# A nanobody against an Acidobacteriota pyrophosphokinase

The target is 2-amino-4-hydroxy-6-hydroxymethyldihydropteridine pyrophosphokinase from Acidobacteriota: MTSSKDALSPLRIYIELGSNLGDRERNLAEAIRRLAASRITIVSDSSVYETEPVGFEDQPWFLNQVIEAATSLDAEQTLSIFKAIEAEMGRKQSVRNGPRLIDIDLLFFGEQTIDLPHLKIPHPRAHLRRFVLAPLSEIAPDLRHPRLGKNCAELLHELQDRSQVRLFRQR

The starting binder is a nanobody: QVQLQESGGGLVEAGGSLRLSCLGSGLFDSFFILGWFRQAPGKEREFVASIDTDTDRTNYADSVKGRFTISRDNAKNTVYLQMSSLKPEDTAVYYCAGIDDAGEKVWGQGTQVTVSS

Here is the predicted structure of the unmutated complex.
């Protein structure tokens, strides 16, 4: 724990990126560029995976990627940045209420647990989704879930989610 | 099991607006996707709109794009369907629906919307 009143020590965070519209690969790359410009240091990125969507009706398949990063921002500030990037990328590509080009989700924020209506850390479904655990386990297999006590490799092994996830582009 | 309760239905003139609400205890903890469907007399139930509770990504049926907006209020455990520029063909029973983490669909009781010409 730093005692400096000037800044918090950087924390390791994990970010899920998803895109199923337009040039999906370009959207992932643009999101990473914008994150890197926003007081978030990119440490590592997973391979890109193509994943089966879930919902009430058919959707185009996603490309998903997990990013390991570091930041001295708190979780609320970090979430605000994610929402701003999502909005800016969507606004440039669509009319009001148009489809979103990119999803940016906060999976883990150091070892913190946060349970607020607008912010839940770890992400409440991170351990339930193959499209999260496959890329996350690639870059951080030993990362422990602070509530469940299991690491990501163990969570992936136990996973019951049968949705398809396949390698799209090797890191 | 979470119960979904719709409200806000009624009679409205063509061109008018109406806001439907769907309330459920723990709504956004229980469902990763919430949405609205509708069923006109003698027709199959059809998709209207959905929202992903993790990402806020929305989807709309072509017939309602630009006229209907789905939104949510986490503090009130409520999802909304704001309907504008209503047409007689929008007359239907509107259902709130959710997909839980097990992939099971849960349906509300429905609320009647009637658009008069």
């Amino acid at each position: 724990m730093t005692s400096s009143k000037d800044a918090l020590s950087p924390l390791r965070i994990y970010i899920e990126l998803g895109s199923n519209l337009g040039d999906r690969e370009r959207n992932l790359a643009e999101a990473i560029r914008r994150l890197a410009a926003s007081r978030i240091t990119i440490v590592s990125d997973s391979s890109v995976y193509e994943t089966e969507p879930v919902g009430f009706e058919d959707q185009p398949w996603f490309l998903n990627q997990v990013i390991e990063a570091a930041t001295s921002l708190d979780a609320e500030q970090t979430l605000s940045i994610f929402k701003a990037i999502e909005a800016e990328m969507g606004r440039k590509q669509s009319v009001r209420n148009g489809p979103r080009l990119i999803d940016i989700d906060l999976l883990f924020f150091g070892e913190q647990t946060i349970d607020l209506p607008h912010l839940k850390i770890p992400h409440p479904r991170a351990h339930l989704r193959r499209f999260v655990l496959a890329p996350l386990s690639e870059i951080a297999p030993d990362l422990r879930h602070p509530r469940l006590g299991k690491n990501c490799a163990e969570l992936l092994h136990e996973l019951q989610d049968r949705s398809q996830v396949r390698l799209f582009r090797q890191r | 099991q979470v119960q979904l309760q719709e409200s806000g239905g009624g009679l409205v003139e063509a061109g008018g607006s109406l806001r439907l609400s769907c309330l459920g205890s723990g709504l956004f903890d229980s469902f990763f996707i919430l949405g609205w469907f509708r069923q006109a007399p003698g027709k199959e139930r059809e998709f209207v709109a959905s929202i992903d509770t993790d990402t806020d990504r929305t989807n709309y049926a072509d017939s309602v794009k630009g006229r209907f907006t789905i939104s949510r209020d986490n503090a009130k455990n409520t999802v909304y369907l704001q309907m504008s520029s209503l047409k007689p063909e929008d007359t239907a029973v509107y259902y709130c629906a959710g997909i839980d983490d097990a992939g099971e669909k849960v349906w509300g009781q429905g609320t009647q919307v009637t658009v008069s010409s």

The site spans the target's V54–E57 loop, the stretch from R100 to D103, and the region from P117 to L128. Target F56 lies against the binder's framework and all three CDR loops. Numbering is sequential along each chain and follows no antibody scheme.

All structures and binding effects here come from computation rather than measurement. Each mutant is built on, and compared with, the best design so far, called the baseline.

## The CDR2 arginine and CDR1

The first mutant is D56E/R57N, in CDR2. Binder D56 only grazes target R100, while R57 forms a salt bridge with target D103, hydrogen-bonds to N20 and the R100 backbone, and rests on F62. Predicted binding goes down, and no reliable pose emerges. Losing the arginine is a plausible cause, though the edits are not separated.

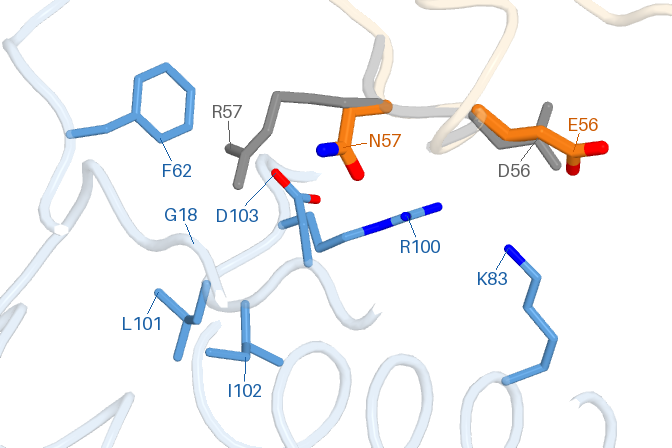
D56E/R57N overlaid on the earlier pose near target F62, R100 and D103, with old side chains gray, new ones orange and target residues blue. Dashes in these pictures mark polar contacts in a single prediction; only those that persist from model to model count as bonds in the text.

L34W enlarges a CDR1 residue that just brushes target F56. As a variant of the baseline, it is predicted to bind equally well and is not kept. Binder I33 gains contact with target V54, but the tryptophan itself stays marginal to the interface.

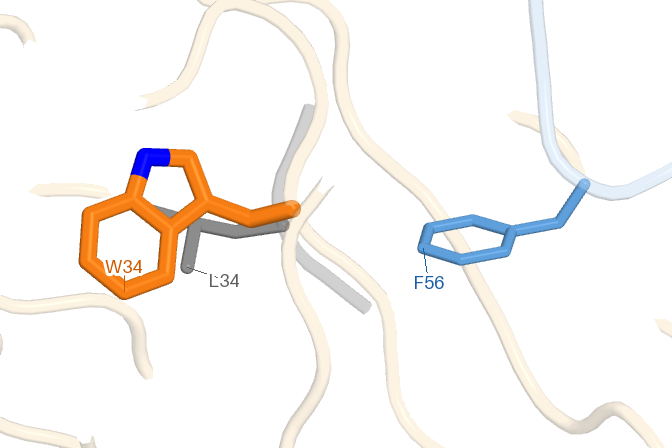
L34W beside target F56.

R57G strips away the side chain that pairs with target D103. Put simply, it makes the binder stick less tightly in the model. No dependable pose is found, which suggests that the arginine helps anchor the complex.

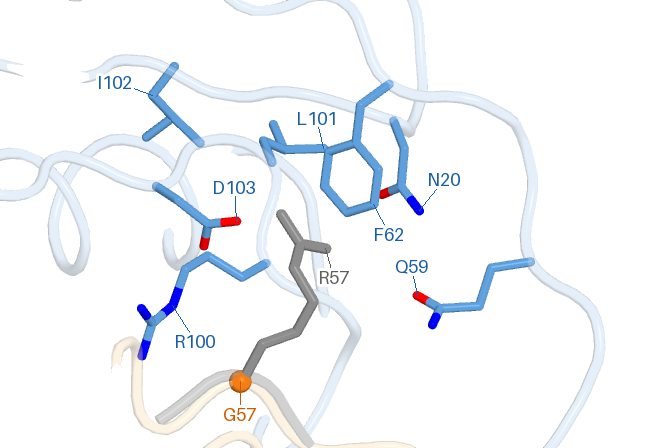
R57G overlaid on the earlier pose near target N20, F62, R100 and D103.

S30F changes a CDR1 serine with no lasting target contact. Predicted binding goes up, and this becomes the baseline. The phenylalanine makes no stable contact either, so its effect is probably indirect. Binder D54 now meets target P124, and binder R57 leaves target N20, F62 and the R100 backbone for a salt bridge with E86, near the like-charged K83.

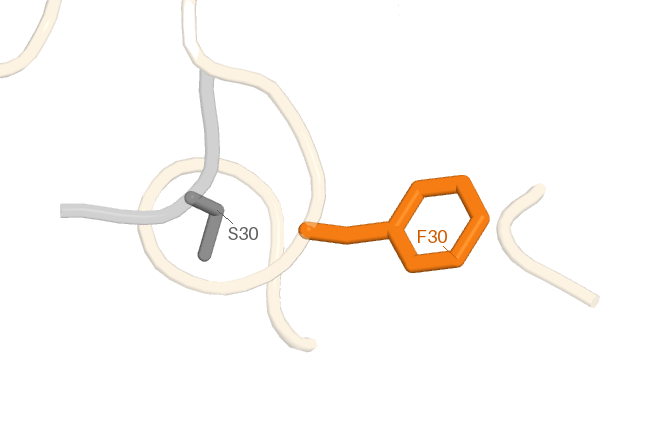
S30F, with no target residue close enough to draw.

R57S replaces an arginine that now bridges to target E86, D103 and D105. This variant is a far weaker predicted binder, with no credible pose. Serine presumably lacks both the reach and the charge to serve this acidic cluster.

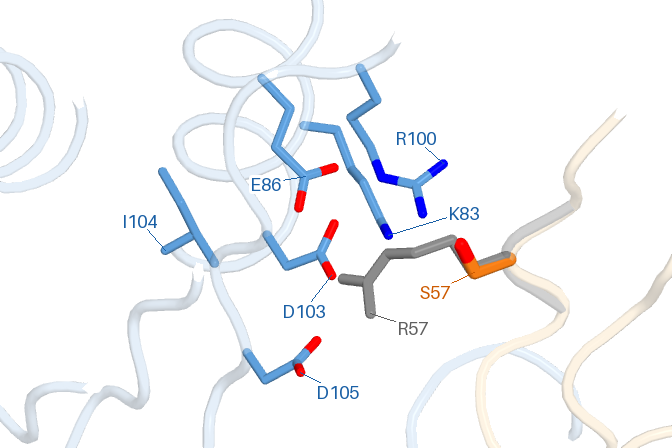
R57S overlaid on the earlier pose near target E86, D103 and D105.

## Around target F56 and along CDR1

I33E puts an acid where binder isoleucine lies against target F56. The modelled binder sticks more tightly, and the edit is carried forward. Glutamate keeps the contact and adds a hydrogen bond to the F56 backbone; binder F32 gains target G55, while F47 loses F56. The likely advantage is a side chain whose stem can pack while its tip accepts a hydrogen bond.

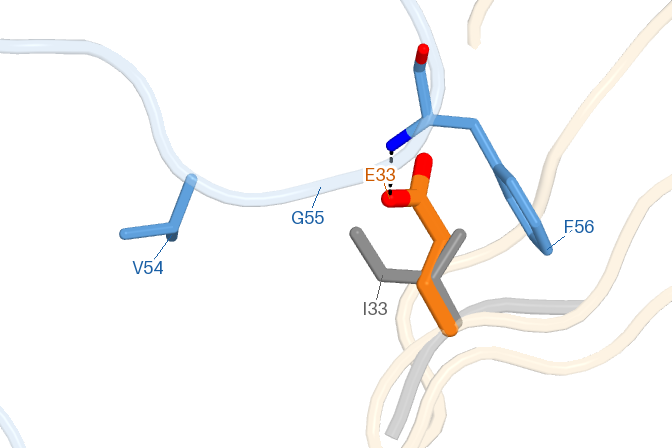
I33E with target V54, G55 and F56.

A97Q lengthens a CDR3 alanine that also sits against target F56. Predicted binding falls steeply, and the pose becomes uncertain. There may be no room for a larger, polar group so close to the ring.

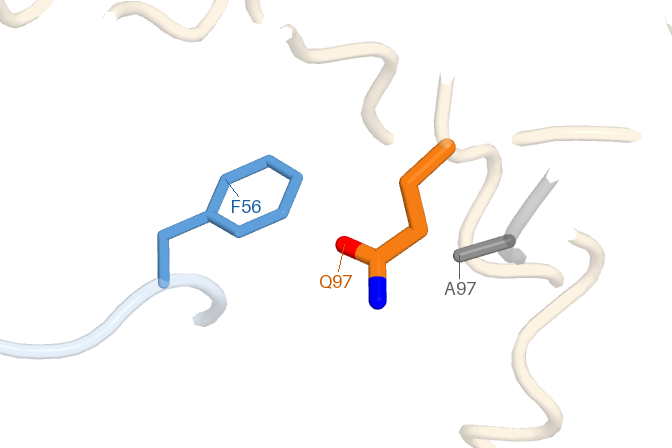
A97Q beside target F56.

F30L alters a binder residue that now skims target R125. The variant is expected to bind about as well, and F30 stays. Leucine has no persistent target contact, so whatever this position contributes does not seem to need an aromatic ring.

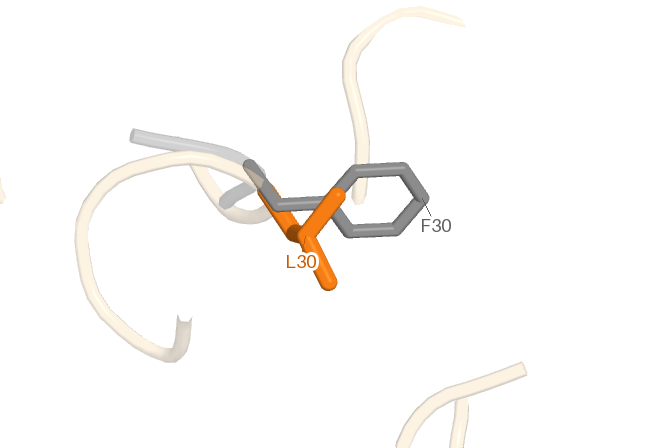
F30L, with no target residue within drawing range.

D29T/L34I changes binder residues that only brush target R125 and F56, respectively. In the model, the binder sticks much as before, and neither edit is kept. Both replacements remain peripheral, and a new hydrogen bond from binder N59 to target R100 brings no evident benefit.

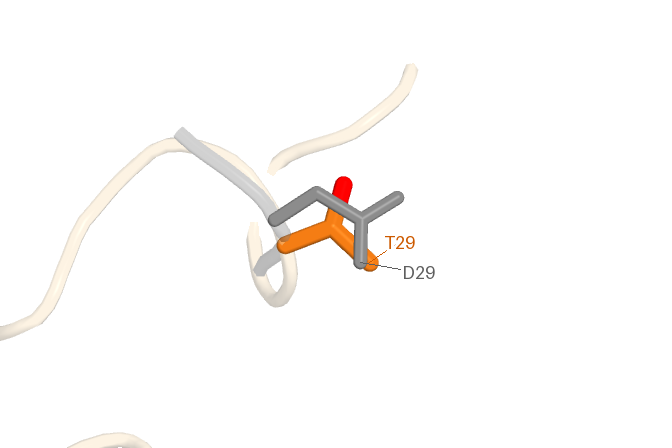
D29T, with no target residue near enough to show.

## CDR2 and the walls around F56

In D54N/I99L, binder D54 starts out against target H123 and P124 and salt-bridged to R125, while I99 in CDR3 covers target G55 and F56. Predicted binding rises, and both edits enter the baseline. N54 gives up the salt bridge, hydrogen-bonds to H123 and stays on P124. L99 keeps the isoleucine's contacts, and binder F47 returns to F56. A better polar match, a better fit around the ring, or both could be responsible.

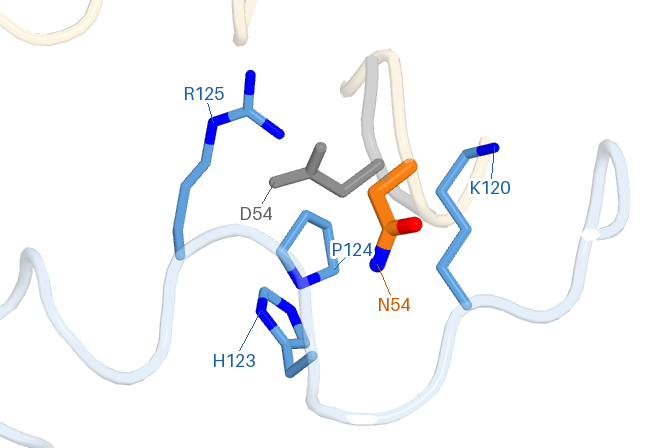
D54N with target K120, H123, P124 and R125.

R57H/A97G alters the binder's link to the acidic cluster and target I104 backbone, along with its methyl group against target F56. This variant is computed to be a far weaker binder and has no convincing pose. Histidine is shorter than arginine and mostly neutral, and glycine removes packing, so either edit could contribute.

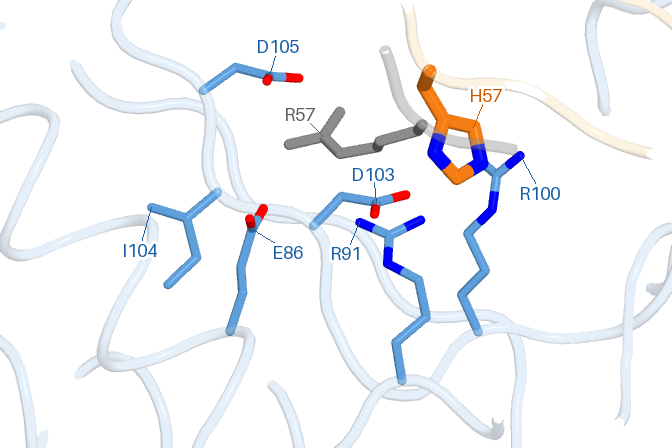
R57H near target E86, R100, D103 and D105.

D56E/L99P changes binder D56, which has no regular target contact, and L99, which covers target G55 and F56. The binder is predicted to stick much less tightly, without a trustworthy pose. Proline could distort CDR3, but D56E is never tested alone and cannot be excused.

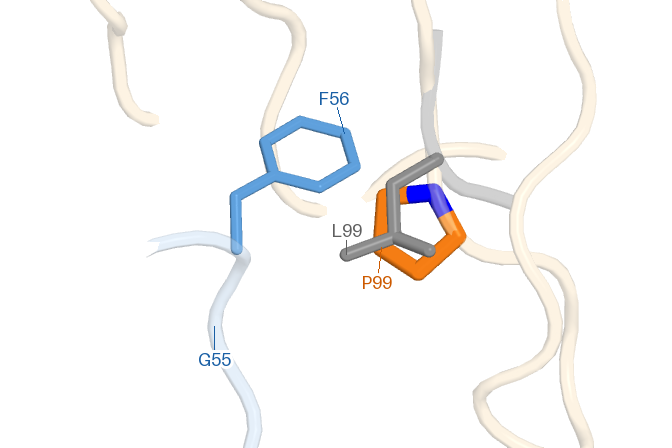
L99P beside target G55 and F56.

L34P again changes the binder leucine at the fringe of target F56. Predicted binding drops sharply, and no pose can be relied on. Since tryptophan and isoleucine were tolerated here on earlier baselines, the likely trouble is proline's constrained backbone, which could displace neighbouring binder F32 and E33.

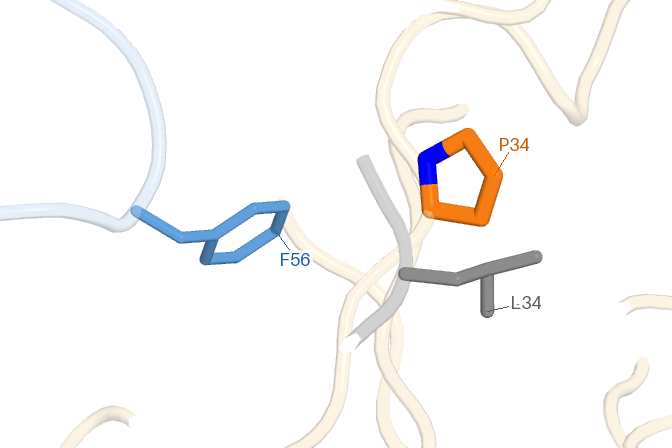
L34P beside target F56.

L34F/L99F places rings at that fringe position and at the CDR3 contact with target G55 and F56. As a variant of the baseline, it is a much weaker predicted binder. Both phenylalanines touch what the leucines touched, so the contacts do not explain the loss; crowding is one possibility.

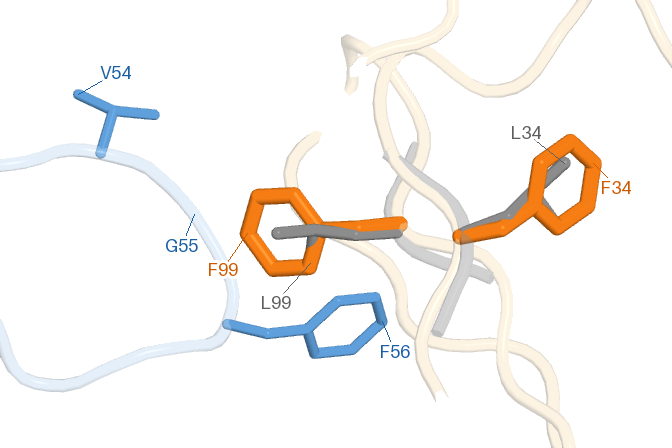
L34F/L99F with target V54, G55 and F56.

## The H123–R129 loop and neighbouring patches

N54H/D101V replaces binder N54, hydrogen-bonded to target H123, and CDR3's D101, which bridges to target R125 and R129 and touches L128. The modelled binder sticks less tightly. H54 lies against target K120, H123 and P124 without the hydrogen bond, and V101 keeps only L128. Binder D52 picks up a salt bridge to R125, but this and the added packing apparently cannot replace the lost polar contacts.

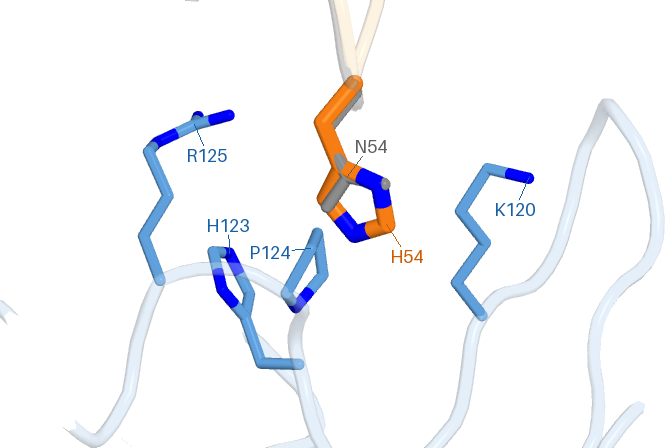
N54H with target K120, H123, P124 and R125.

R57S returns on the present baseline, where the arginine still engages target E86, D103, D105 and the I104 backbone. Predicted binding goes down a long way, again with no secure pose. The edits adopted in between do not appear to lessen the dependence on arginine.

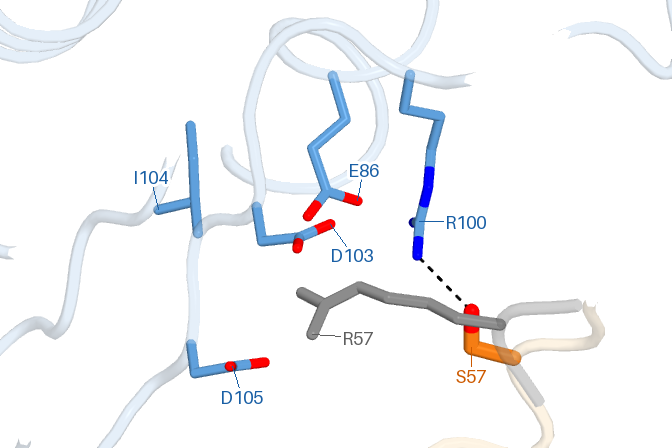
R57S near target E86, R100, D103 and D105.

F32R/N59Q changes binder F32, which rests on target V54, G55 and R125, and binder N59, which grazes target E57, Q59 and R100. The variant is expected to be a far weaker binder. R32 keeps only V54 and approaches the positive target R129, while binder Q59 remains marginal. Binder R57 loses target E86 and I104, although the backbones of binder D29 and F30 gain hydrogen bonds to R125. Repulsion and lost aromatic packing are plausible causes, but F32R is not isolated.

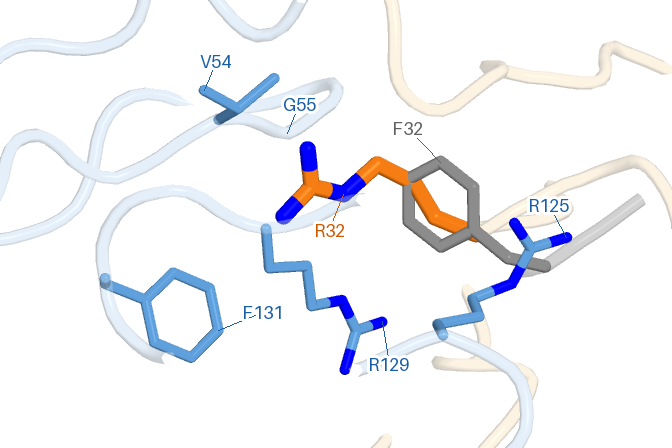
F32R with target V54, G55, R125 and R129.

L99F alone enlarges the binder leucine over target G55 and F56. Put simply, it loosens predicted binding. The contacts are unchanged, so a poorer fit of the rigid ring is only an inference. The loss is smaller than with L34F/L99F, suggesting that L34F adds a cost in that pairing.

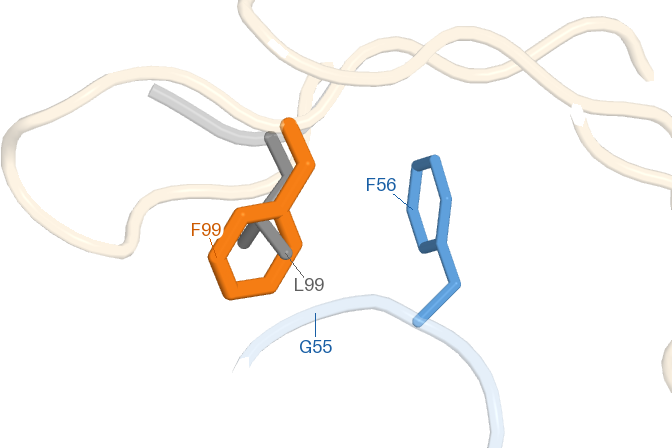
L99F beside target G55 and F56.

## The complete interface

The best design carries S30F/I33E/D54N/I99L: QVQLQESGGGLVEAGGSLRLSCLGSGLFDFFFELGWFRQAPGKEREFVASIDTNTDRTNYADSVKGRFTISRDNAKNTVYLQMSSLKPEDTAVYYCAGLDDAGEKVWGQGTQVTVSS

It is predicted to bind far better than the starting nanobody, with moderate confidence in the modelled interface.

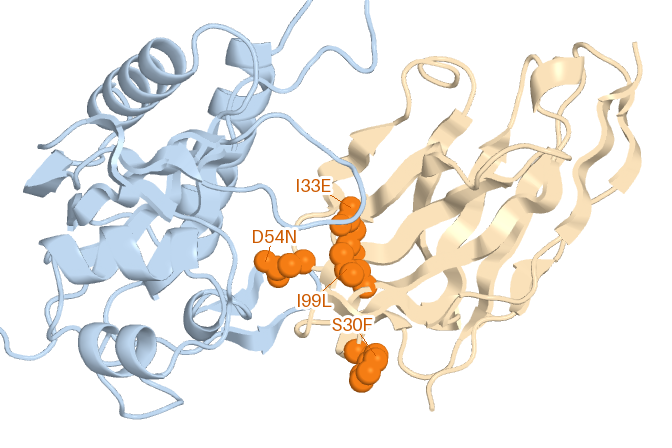
The whole final complex, with the target pale blue, the binder pale orange and side chains that differ from the start as orange spheres.

The predictions favor a close enclosure of target F56 by binder E33, F37, F47, A97, L99 and K105. Within it, they prefer a small side chain at 97, an aliphatic one at 99, and a glutamate at 33 that reaches the target backbone. Binder F32 extends this packing to target V54, G55 and R125.

Around that core, they favor a long, positive arginine at binder 57 for target E86, D103 and D105. The asparagine at binder 54 for target H123 and the acid at binder 101 for target R125 and R129 also look suitable, though both were tested only in paired edits. Binder position 30 does well with phenylalanine or leucine despite making little direct contact.

The models argue against shortening binder R57, putting glutamine at 97 or phenylalanine at 99, and introducing proline at 34. With less certainty, they also discourage proline at 99 and a positive side chain facing target R129.